# Reading side-chain swaps in a minibinder against a bacterial pyrophosphokinase

The surface covered by this 88-residue minibinder ran from an exposed helix across neighbouring strands and a short loop, mixing hydrophobic side chains with charged ones. It belonged to 2-amino-4-hydroxy-6-hydroxymethyldihydropteridine pyrophosphokinase from Porphyromonas macacae. All structures and binding outcomes here were computed, and none was measured at the bench.

Target sequence: MINRVIISLGSNEDPQSRLPKACILIKRLIPEIRYSPAMETEAIDCPDSKNFFTDIIAVGFTPMSIGMLQKRLKEIECLLGRKSREKRTPGVVEIDVDLLLWNNKCLKPEDFKRPYISIGLEHLGEPVPVHL

Starting binder: MKRKRVSEKEAEEVIEKLRKALKKLSDEEFEEFFKWLKDQGLDFFNKKNFERIRNGVKLDVNPRVFWNLAFALFFVEEFLEKLEKKRR

Predicted starting complex, target first:
Amino acid sequence: MINRVIISLGSNEDPQSRLPKACILIKRLIPEIRYSPAMETEAIDCPDSKNFFTDIIAVGFTPMSIGMLQKRLKEIECLLGRKSREKRTPGVVEIDVDLLLWNNKCLKPEDFKRPYISIGLEHLGEPVPVHL
Amino acid sequence: MKRKRVSEKEAEEVIEKLRKALKKLSDEEFEEFFKWLKDQGLDFFNKKNFERIRNGVKLDVNPRVFWNLAFALFFVEEFLEKLEKKRR
């Protein structure tokens, strides 16, 4: 069984290093993955942030279950320096690697309203979900 | 307070580093680099833009373009390191 997935990668702390490393790790995890160009977005959930976010959208195909995929993505976040909730600095997101879509299951519907997702999907030649 | 992330100086430094890295590739290795990028799922990089950078063409850089050039620099350095390991 092959599952279509959409993954969002984001960072506002050293993204020039963290995001390419994430791409390498995710490619090893999901050999049939493709990445959009990097996009810059305004930080909405980071009240003291002085930086914009750098974001990448990835689309791929994997036999992994949704639970296993989410676990492996969390491991990549930790490897790349994402701190536990107790240790987080407000406004700093070292790395987020979010599963947005697994087949027809939308895990973060509010994120699909953000313009960078449709822009990234258009760069990849992928359909933009219109009814979420 | 301003929400600037990248100065013109930082952008110019990344472009110069990228140009120098690209010039370390032979013409054949330059072709192999873009094949390798496609194999990594990064087929959005425009080869003609990299030819222009390699040949010293001046680019206007805004913050959005900066991040893609910084990513390109990361990947060409990874590719150069891979080439050094093959030569041993």
């Amino acid at each position: 069984m092959i599952n279509r997935v959409i993954i969002s990668l984001g960072s506002n702390e050293d993204p020039q290093s963290r995001l390419p490393k994430a791409c390498i790790l995710i490619k090893r995890l999901i050999p049939e993955i493709r990445y959009s160009p990097a996009m810059e977005t305004e930080a909405i959930d980071c009240p003291d942030s002085k930086n914009f976010f750098t974001d990448i959208i990835a689309v791929g195909f994997t036999p992994m279950s949704i639970g296993m995929l989410q676990k492996r993505l969390k491991e990549i976040e930790c490897l790349l320096g994402r701190k536990s909730r107790e240790k987080r600095t407000p406004g700093v997101v070292e790395i987020d690697v979010d599963l947005l879509l697994w087949n027809n299951k939308c895990l973060k519907p509010e994120d699909f309203k953000r313009p960078y997702i449709s822009i990234g999907l258009e760069h990849l030649g992928e359909p933009v979900p219109v009814h979420l | 307070m301003k929400r600037k992330r990248v100065s013109e100086k930082e952008a110019e430094e990344v472009i110069e580093k990228l140009r120098k890295a690209l010039k370390k590739l032979s013409d054949e290795e330059f072709e192999e680099f873009f094949k390798w990028l496609k194999d990594q799922g990064l087929d959005f990089f425009n080869k003609k833009n990299f030819e222009r950078i390699r040949n010293g063409v001046k680019l206007d850089v805004n913050p959005r373009v900066f991040w893609n050039l910084a990513f390109a620099l990361f990947f060409v350095e990874e590719f150069l390191e891979k080439l050094e390991k093959k030569r041993r």

In the starting model, the binder's fourth helix laid Trp67, Asn68, Phe71, Phe74 and Phe75 against the target. A binder loop carrying Gly41, Leu42 and Phe44 ran beside target Tyr35, Ser36 and Pro37, while binder Arg3 and Arg5 reached target Phe52 and nearby glutamates. Every swap was made in the binder, and each variant was compared with the baseline, the best design up to that point.

## 1. p.Phe44Leu/p.Asn68Asp

Predicted binding under p.Phe44Leu/p.Asn68Asp was severely impaired, and the starting design remained the baseline. Phe44 had rested on target Tyr35, Ser36 and Pro37, while Asn68 had hydrogen-bonded to the backbone of target Ala38. Leucine offers less surface, and aspartate lacks asparagine's donor group. Either could have mattered, but the variant could not be placed reliably on the target.

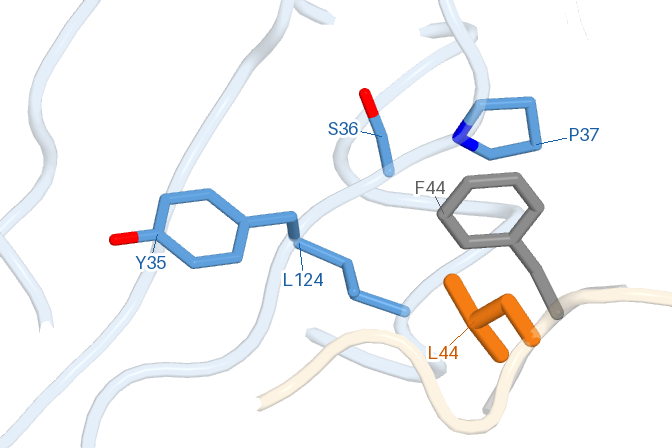
The p.Phe44Leu swap near target Tyr35, Ser36 and Pro37, with the old side chain gray, the new one orange and target residues blue. The close-ups each come from a single predicted structure, whose polar contacts are dashed; the description keeps to bonds found in a majority of the models.

## 2. p.Phe71Ile

For p.Phe71Ile, the computed call was improved binding, and this variant became the baseline. In the fourth helix, Phe71 had touched target Gln16, Leu19, Pro20, Ala38 and Ile56, whereas isoleucine touched only Pro20. The narrower footprint did not explain the gain, though a compact hydrophobic group may have let the helix settle more comfortably.

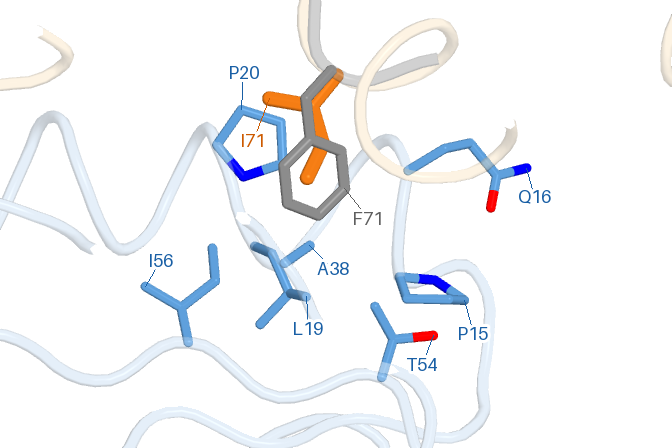
The p.Phe71Ile swap among target Gln16, Leu19, Pro20, Ala38 and Ile56.

## 3. p.Phe74His/p.Phe75Lys

Following p.Phe74His/p.Phe75Lys, the modelled complex showed greatly impaired binding, and both swaps were dropped. The phenylalanines had together covered Ser17, Pro20, Lys21 and Ile24 on the target helix. His74 moved to Gln16 and Ser17, and Lys75 kept only Pro20. The pose shifted, breaking the hydrogen bonds from binder Asp39 and Gly41 to target Lys27 and Tyr35. Polar groups probably covered this largely hydrophobic patch poorly.

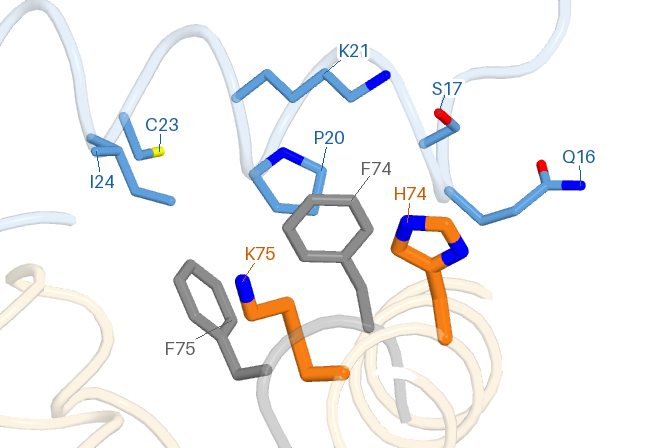
The p.Phe74His/p.Phe75Lys swaps beside target Gln16, Ser17, Pro20, Lys21 and Ile24.

## 4. p.Arg3Tyr/p.Phe75Val

Under p.Arg3Tyr/p.Phe75Val, predicted affinity moved downward, so the baseline stood. Arg3 had hydrogen-bonded to the backbone of target Phe52, a residue that tyrosine only grazed. Val75 kept target Pro20 but lost Ile24, and the hydrogen bonds to target Lys27 and Tyr35 broke again. Valine may have been too short, although its effect was not isolated.

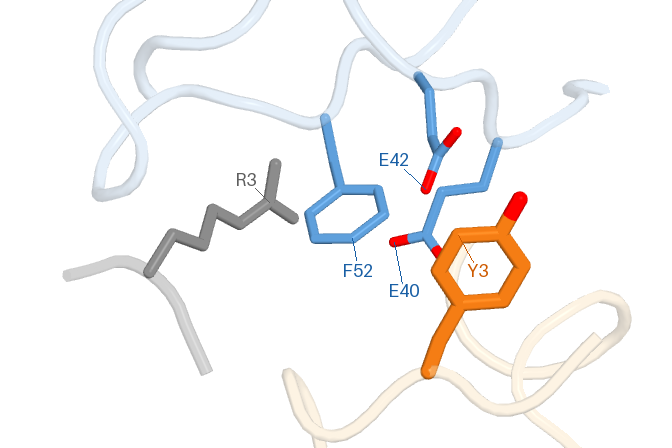
The p.Arg3Tyr swap near target Glu40, Glu42 and Phe52, with the old binder laid onto the new pose.

## 5. p.Asn68His

Binding under p.Asn68His was predicted to weaken, and Asn68 was kept. Asparagine had fitted against target Pro37 and Ala38, bonding to the latter's backbone. Histidine merely brushed Pro37, and the baseline's salt bridge from binder Asp43 to target Arg34 also disappeared. A ring with polar atoms apparently could not reproduce the small amide's geometry.

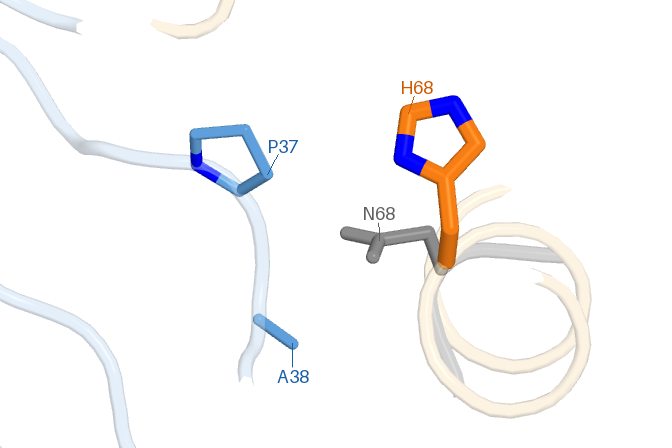
The p.Asn68His swap beside target Pro37 and Ala38.

## 6. p.Arg3Leu

The computed call for p.Arg3Leu was essentially unchanged binding, and the swap was not retained. Leucine gave up the hydrogen bond to target Phe52 and found no lasting partner, while binder Pro63 and Trp67 gained packing on target Glu40. The bond therefore seemed dispensable, which cast suspicion on Val75 in variant 4.

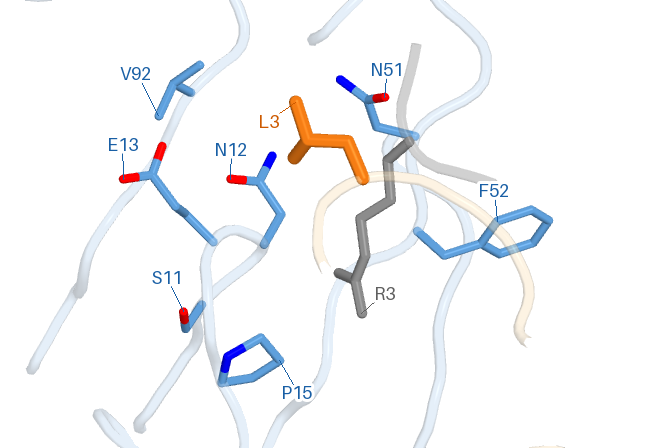
The p.Arg3Leu swap near target Asn51 and Phe52.

## 7. p.Asn68Tyr

Following p.Asn68Tyr, the complex showed weaker predicted binding, leaving the baseline in place. Tyrosine held neither the packing on target Pro37 and Ala38 nor the backbone hydrogen bond. Together with the histidine result, this suggested a snug site suited to a short, well-aimed polar group.

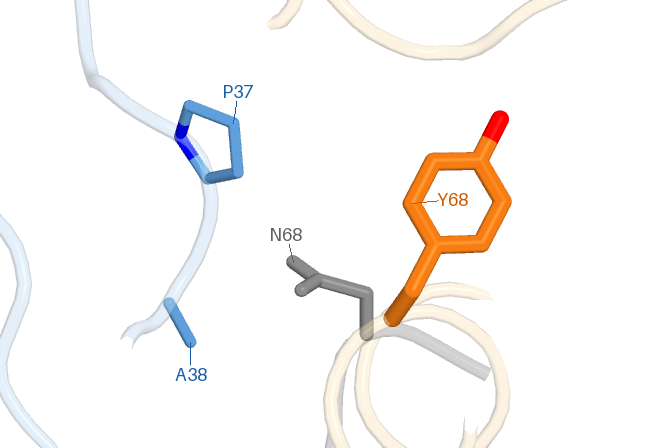
The p.Asn68Tyr swap beside target Pro37 and Ala38.

## 8. p.Phe44Leu/p.Trp67Asn

With p.Phe44Leu/p.Trp67Asn, expected affinity fell, and neither swap was kept. Leu44 lost hold of target Tyr35, Ser36 and Pro37, and the bridge to target Arg34 went too. Trp67 had covered target Pro15, Gln16 and Thr54 and bonded to Glu40; asparagine instead bonded to Gln16 and Thr54, packing only on the latter. These new bonds evidently did not offset the combined losses.

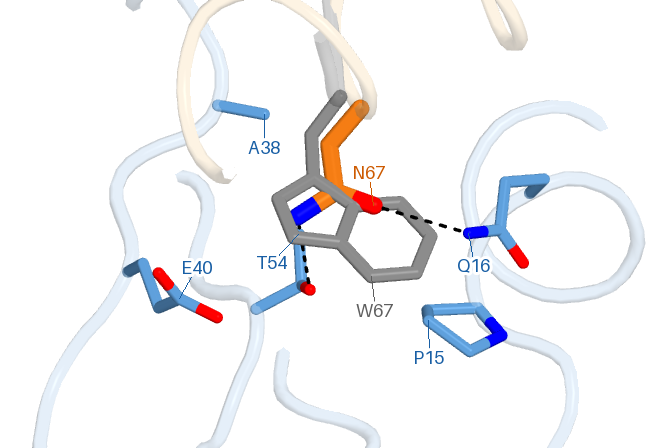
The p.Trp67Asn swap among target Pro15, Gln16, Glu40 and Thr54.

## 9. p.Gly41Tyr/p.Asp43Tyr

Modelled binding under p.Gly41Tyr/p.Asp43Tyr was badly impaired, and the pair was discarded. Gly41 had made a backbone-to-backbone hydrogen bond with target Tyr35, and Asp43 had paired with target Arg34. Both interactions vanished, leaving the tyrosines with only glancing contacts. Glycine permits close approaches and unusual backbone angles, so added bulk may have distorted this loop.

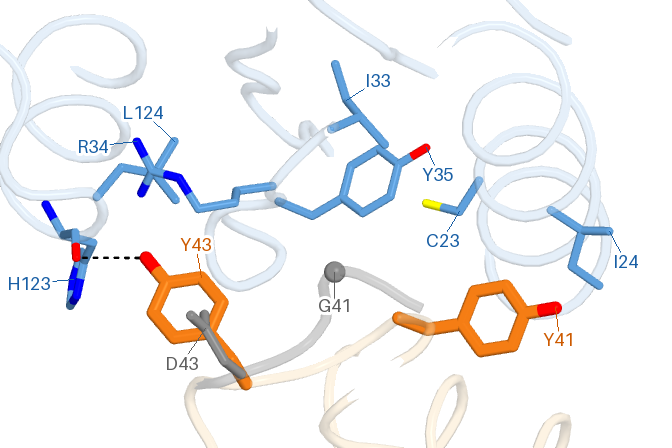
The p.Gly41Tyr/p.Asp43Tyr swaps near target Arg34, Tyr35, His123 and Leu124.

## 10. p.Pro63Arg

For p.Pro63Arg, the prediction was about level with the baseline, which was retained. Pro63, in the fourth helix, had hardly reached target Glu40. Arginine formed a salt bridge with it and packed on target Phe52, but binder Arg5 lost its own bridge to Glu40. One arginine appeared simply to have replaced another.

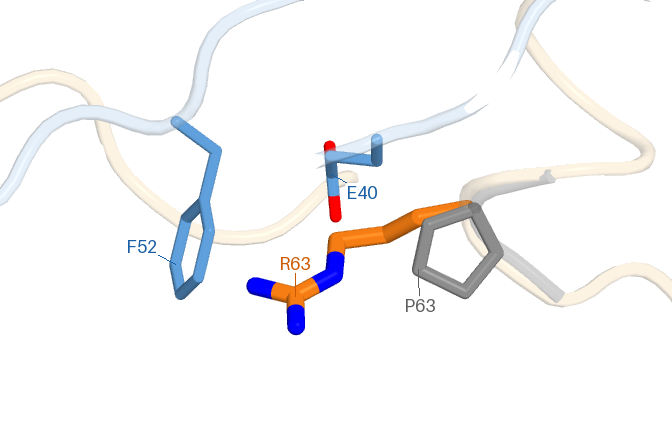
The p.Pro63Arg swap beside target Glu40 and Phe52.

## 11. p.Arg3His/p.Leu42Glu

After p.Arg3His/p.Leu42Glu, predicted binding was far weaker, and both swaps were abandoned. Arg3 had bonded to target Phe52 and Leu42 had leaned on target Tyr35, but the variant gave no trustworthy pose. Because position 3 had tolerated leucine, a charge placed against the tyrosine ring was the likelier cause, though it was never tested alone.

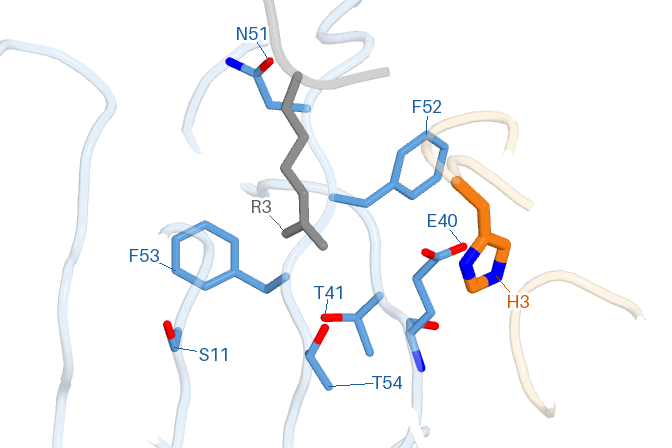
The p.Arg3His swap near target Glu40 and Phe52, with the variant laid onto the earlier design's pose.

## 12. p.Phe44Arg/p.Ile71Leu

Under p.Phe44Arg/p.Ile71Leu, computed affinity dropped sharply, so the baseline held. Leu71 touched target Pro20 as isoleucine had. Arg44 kept target Pro37 but left Tyr35 and Ser36, bonding to the backbones of His123 and Leu124. It also brought positive charge close to target Arg34, whose bridge to binder Asp43 broke. Repulsion and lost aromatic packing were plausible causes, without excluding a cost from Leu71.

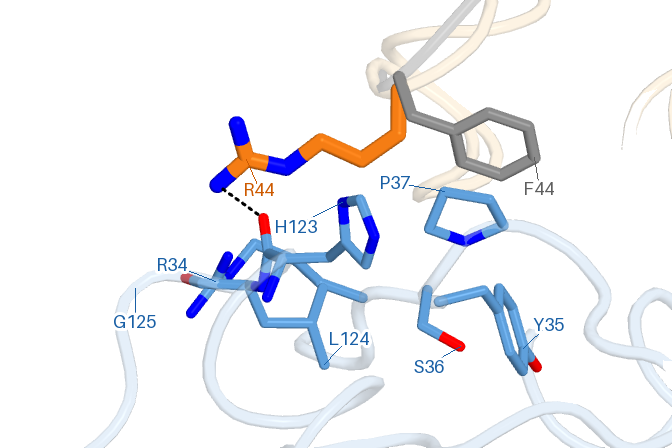
The p.Phe44Arg swap among target Arg34, Tyr35, Pro37, His123 and Leu124.

## 13. p.Asp43His/p.Asn68Val

Binding under p.Asp43His/p.Asn68Val was predicted to suffer greatly, and neither swap survived. Histidine removed the negative charge facing target Arg34, while valine's side chain could not hydrogen-bond to target Ala38. The model found no dependable placement. The loss agreed with earlier swaps at position 68, but the two contributions could not be separated.

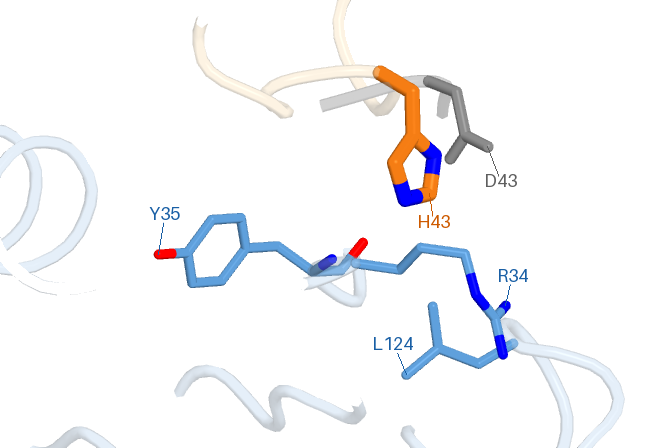
The p.Asp43His swap near target Arg34, Tyr35 and Leu124.

## 14. p.Phe44Met/p.Phe75Arg

The computed call for p.Phe44Met/p.Phe75Arg was much weaker binding, and both phenylalanines stayed. One had covered target Tyr35 through Pro37, the other target Pro20 and Ile24. No convincing complex emerged. Flexible methionine and charged arginine may have been poor substitutes for flat rings at these separate patches.

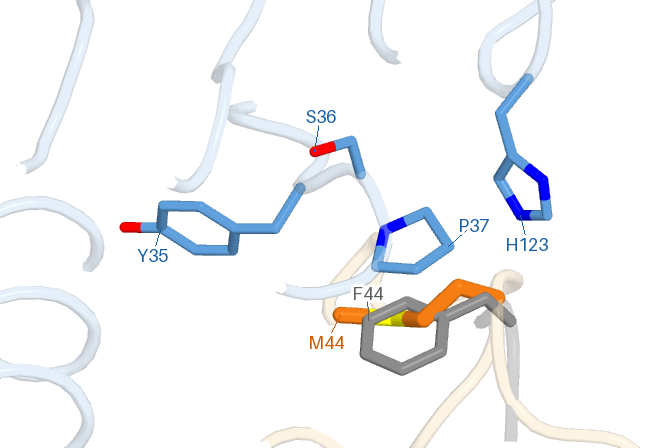
The p.Phe44Met swap beside target Tyr35, Ser36 and Pro37.

## 15. p.Lys2Phe

Following p.Lys2Phe, the modelled complex bound about as before, and the swap was set aside. Lys2, near the binder's N-terminus, had sat close to the like charge of target Lys50. Phenylalanine removed that pairing and rested on target Asn51, but binder Arg5 lost its bridge to target Glu40. These changes may have cancelled, or simply mattered little.

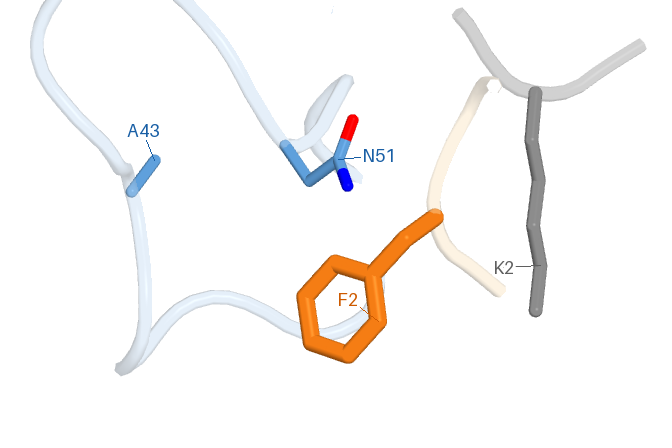
The p.Lys2Phe swap near target Ala43 and Asn51, with the old binder laid onto the new pose.

## 16. p.Lys4Arg/p.Phe50Leu

Under p.Lys4Arg/p.Phe50Leu, predicted affinity scarcely moved, and the baseline was kept. Neither position 4, in the N-terminal loop, nor position 50, in the third helix, engaged the target consistently before or after. Both swaps also preserved the general character of the side chain.

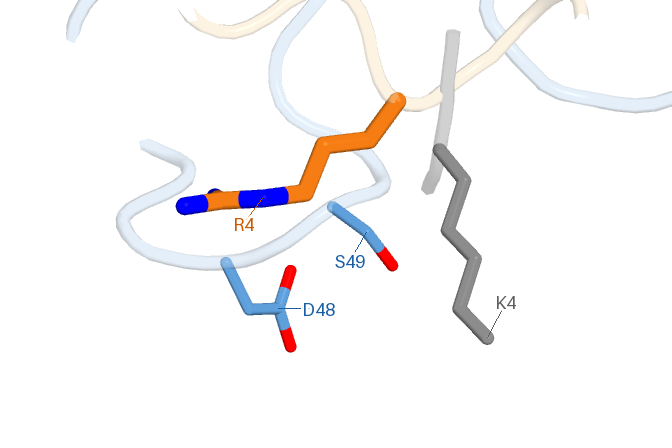
The p.Lys4Arg swap with target Asp48 and Ser49.

## 17. p.Pro63Met

Predicted binding under p.Pro63Met was preserved, with no gain to carry forward. Methionine lay against target Glu40, which proline had only skimmed. As with arginine, extra reach was not enough, perhaps because a nonpolar side chain offered the carboxylate little.

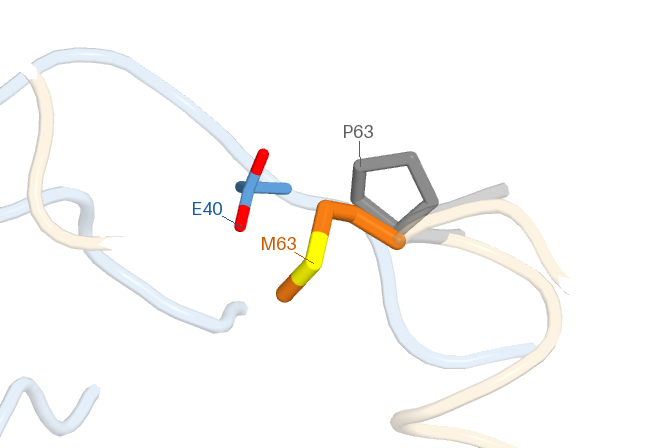
The p.Pro63Met swap beside target Glu40.

## 18. p.Pro63Asn/p.Glu78Tyr

For p.Pro63Asn/p.Glu78Tyr, the computed call was stronger binding, and the pair joined Ile71 in a new baseline. Asn63 packed against target Glu40 and hydrogen-bonded to it. Further along the helix, Glu78 had lacked a stable partner, whereas tyrosine covered target Ile24 and hydrogen-bonded to Arg28, a combination suited to its ring and hydroxyl. Neither swap could be credited alone. The gain came despite losing the bridge from binder Asp43 to target Arg34.

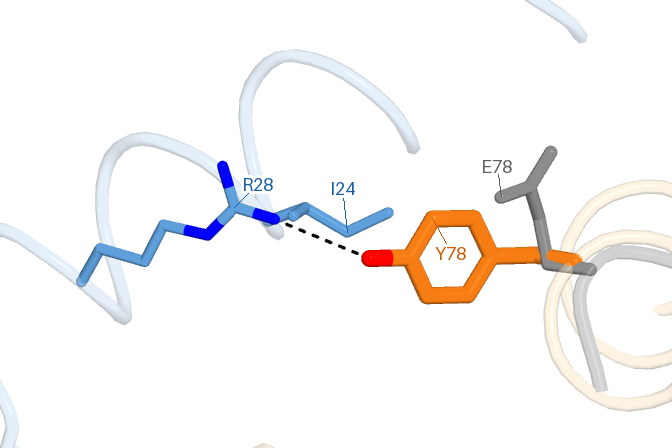
The p.Glu78Tyr swap beside target Ile24 and Arg28.

## 19. p.Gln40Leu/p.Arg64Ala

Following p.Gln40Leu/p.Arg64Ala, modelled binding was roughly unchanged, and the swaps were not adopted. Binder Gln40, in the second helix, had lightly touched target Lys27, Ile33 and Tyr35; leucine packed on Lys27. Position 64 only grazed target Ala38 with either side chain. Tyr78 lost its hydrogen bond to target Arg28, suggesting that this bond was not essential.

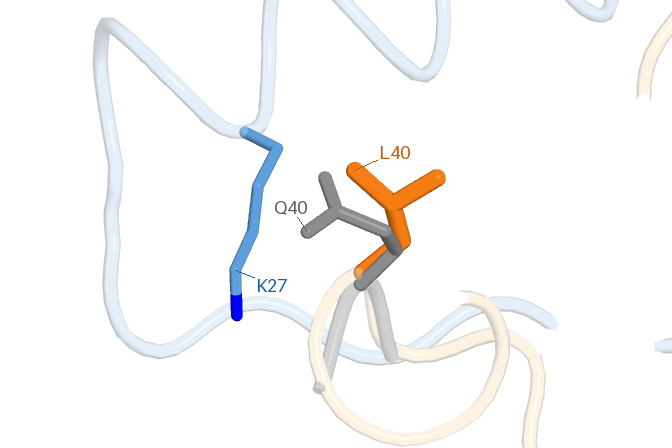
The p.Gln40Leu swap beside target Lys27.

## The resulting design

The best design overall was variant 18, carrying p.Pro63Asn/p.Phe71Ile/p.Glu78Tyr. It was predicted to bind better than the starting binder, with a confidently modelled interface.

Final binder: MKRKRVSEKEAEEVIEKLRKALKKLSDEEFEEFFKWLKDQGLDFFNKKNFERIRNGVKLDVNNRVFWNLAIALFFVEYFLEKLEKKRR

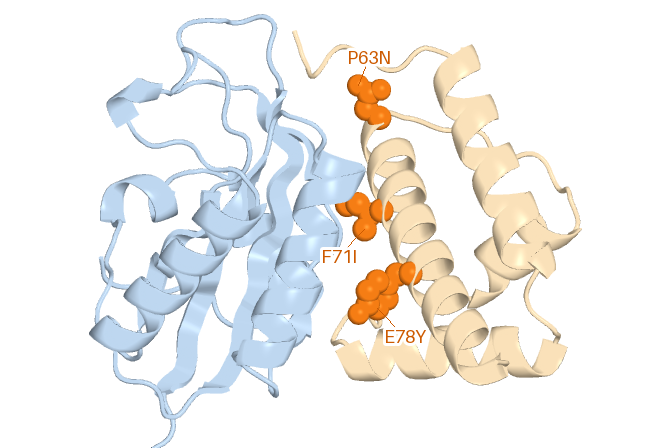
The whole final complex, with the target pale blue, the binder pale orange and side chains that differ from the start as orange spheres.

## What this target wanted from a binder

The predictions favored a hydrophobic helix face over target Pro15 to Ile24: broad rings at binder positions 67, 74 and 75, with compact isoleucine at 71 against Leu19 and Pro20. They also favored Asn63 and Tyr78 as a pair, reaching target Glu40 at one end and Ile24 and Arg28 at the other.

Along target Tyr35 to Ala38, the models preferred binder Gly41 for its backbone bond, hydrophobic Leu42, aromatic Phe44 and the small amide of Asn68. Evidence for Asn68 and Ile71 came from single swaps, while the other preferences rested on paired ones.

The changes to avoid, by these predictions, were rings at 68, bulk in the loop around 41 and 43, positive charge near target Arg34, and smaller or polar replacements for the interface aromatics at 44, 67, 74 and 75. Swaps at 2, 3, 4, 40, 50 and 64 could be tolerated but brought no predicted gain. Throughout, the models favored side chains that fitted their patch, and an added contact alone did not guarantee improvement.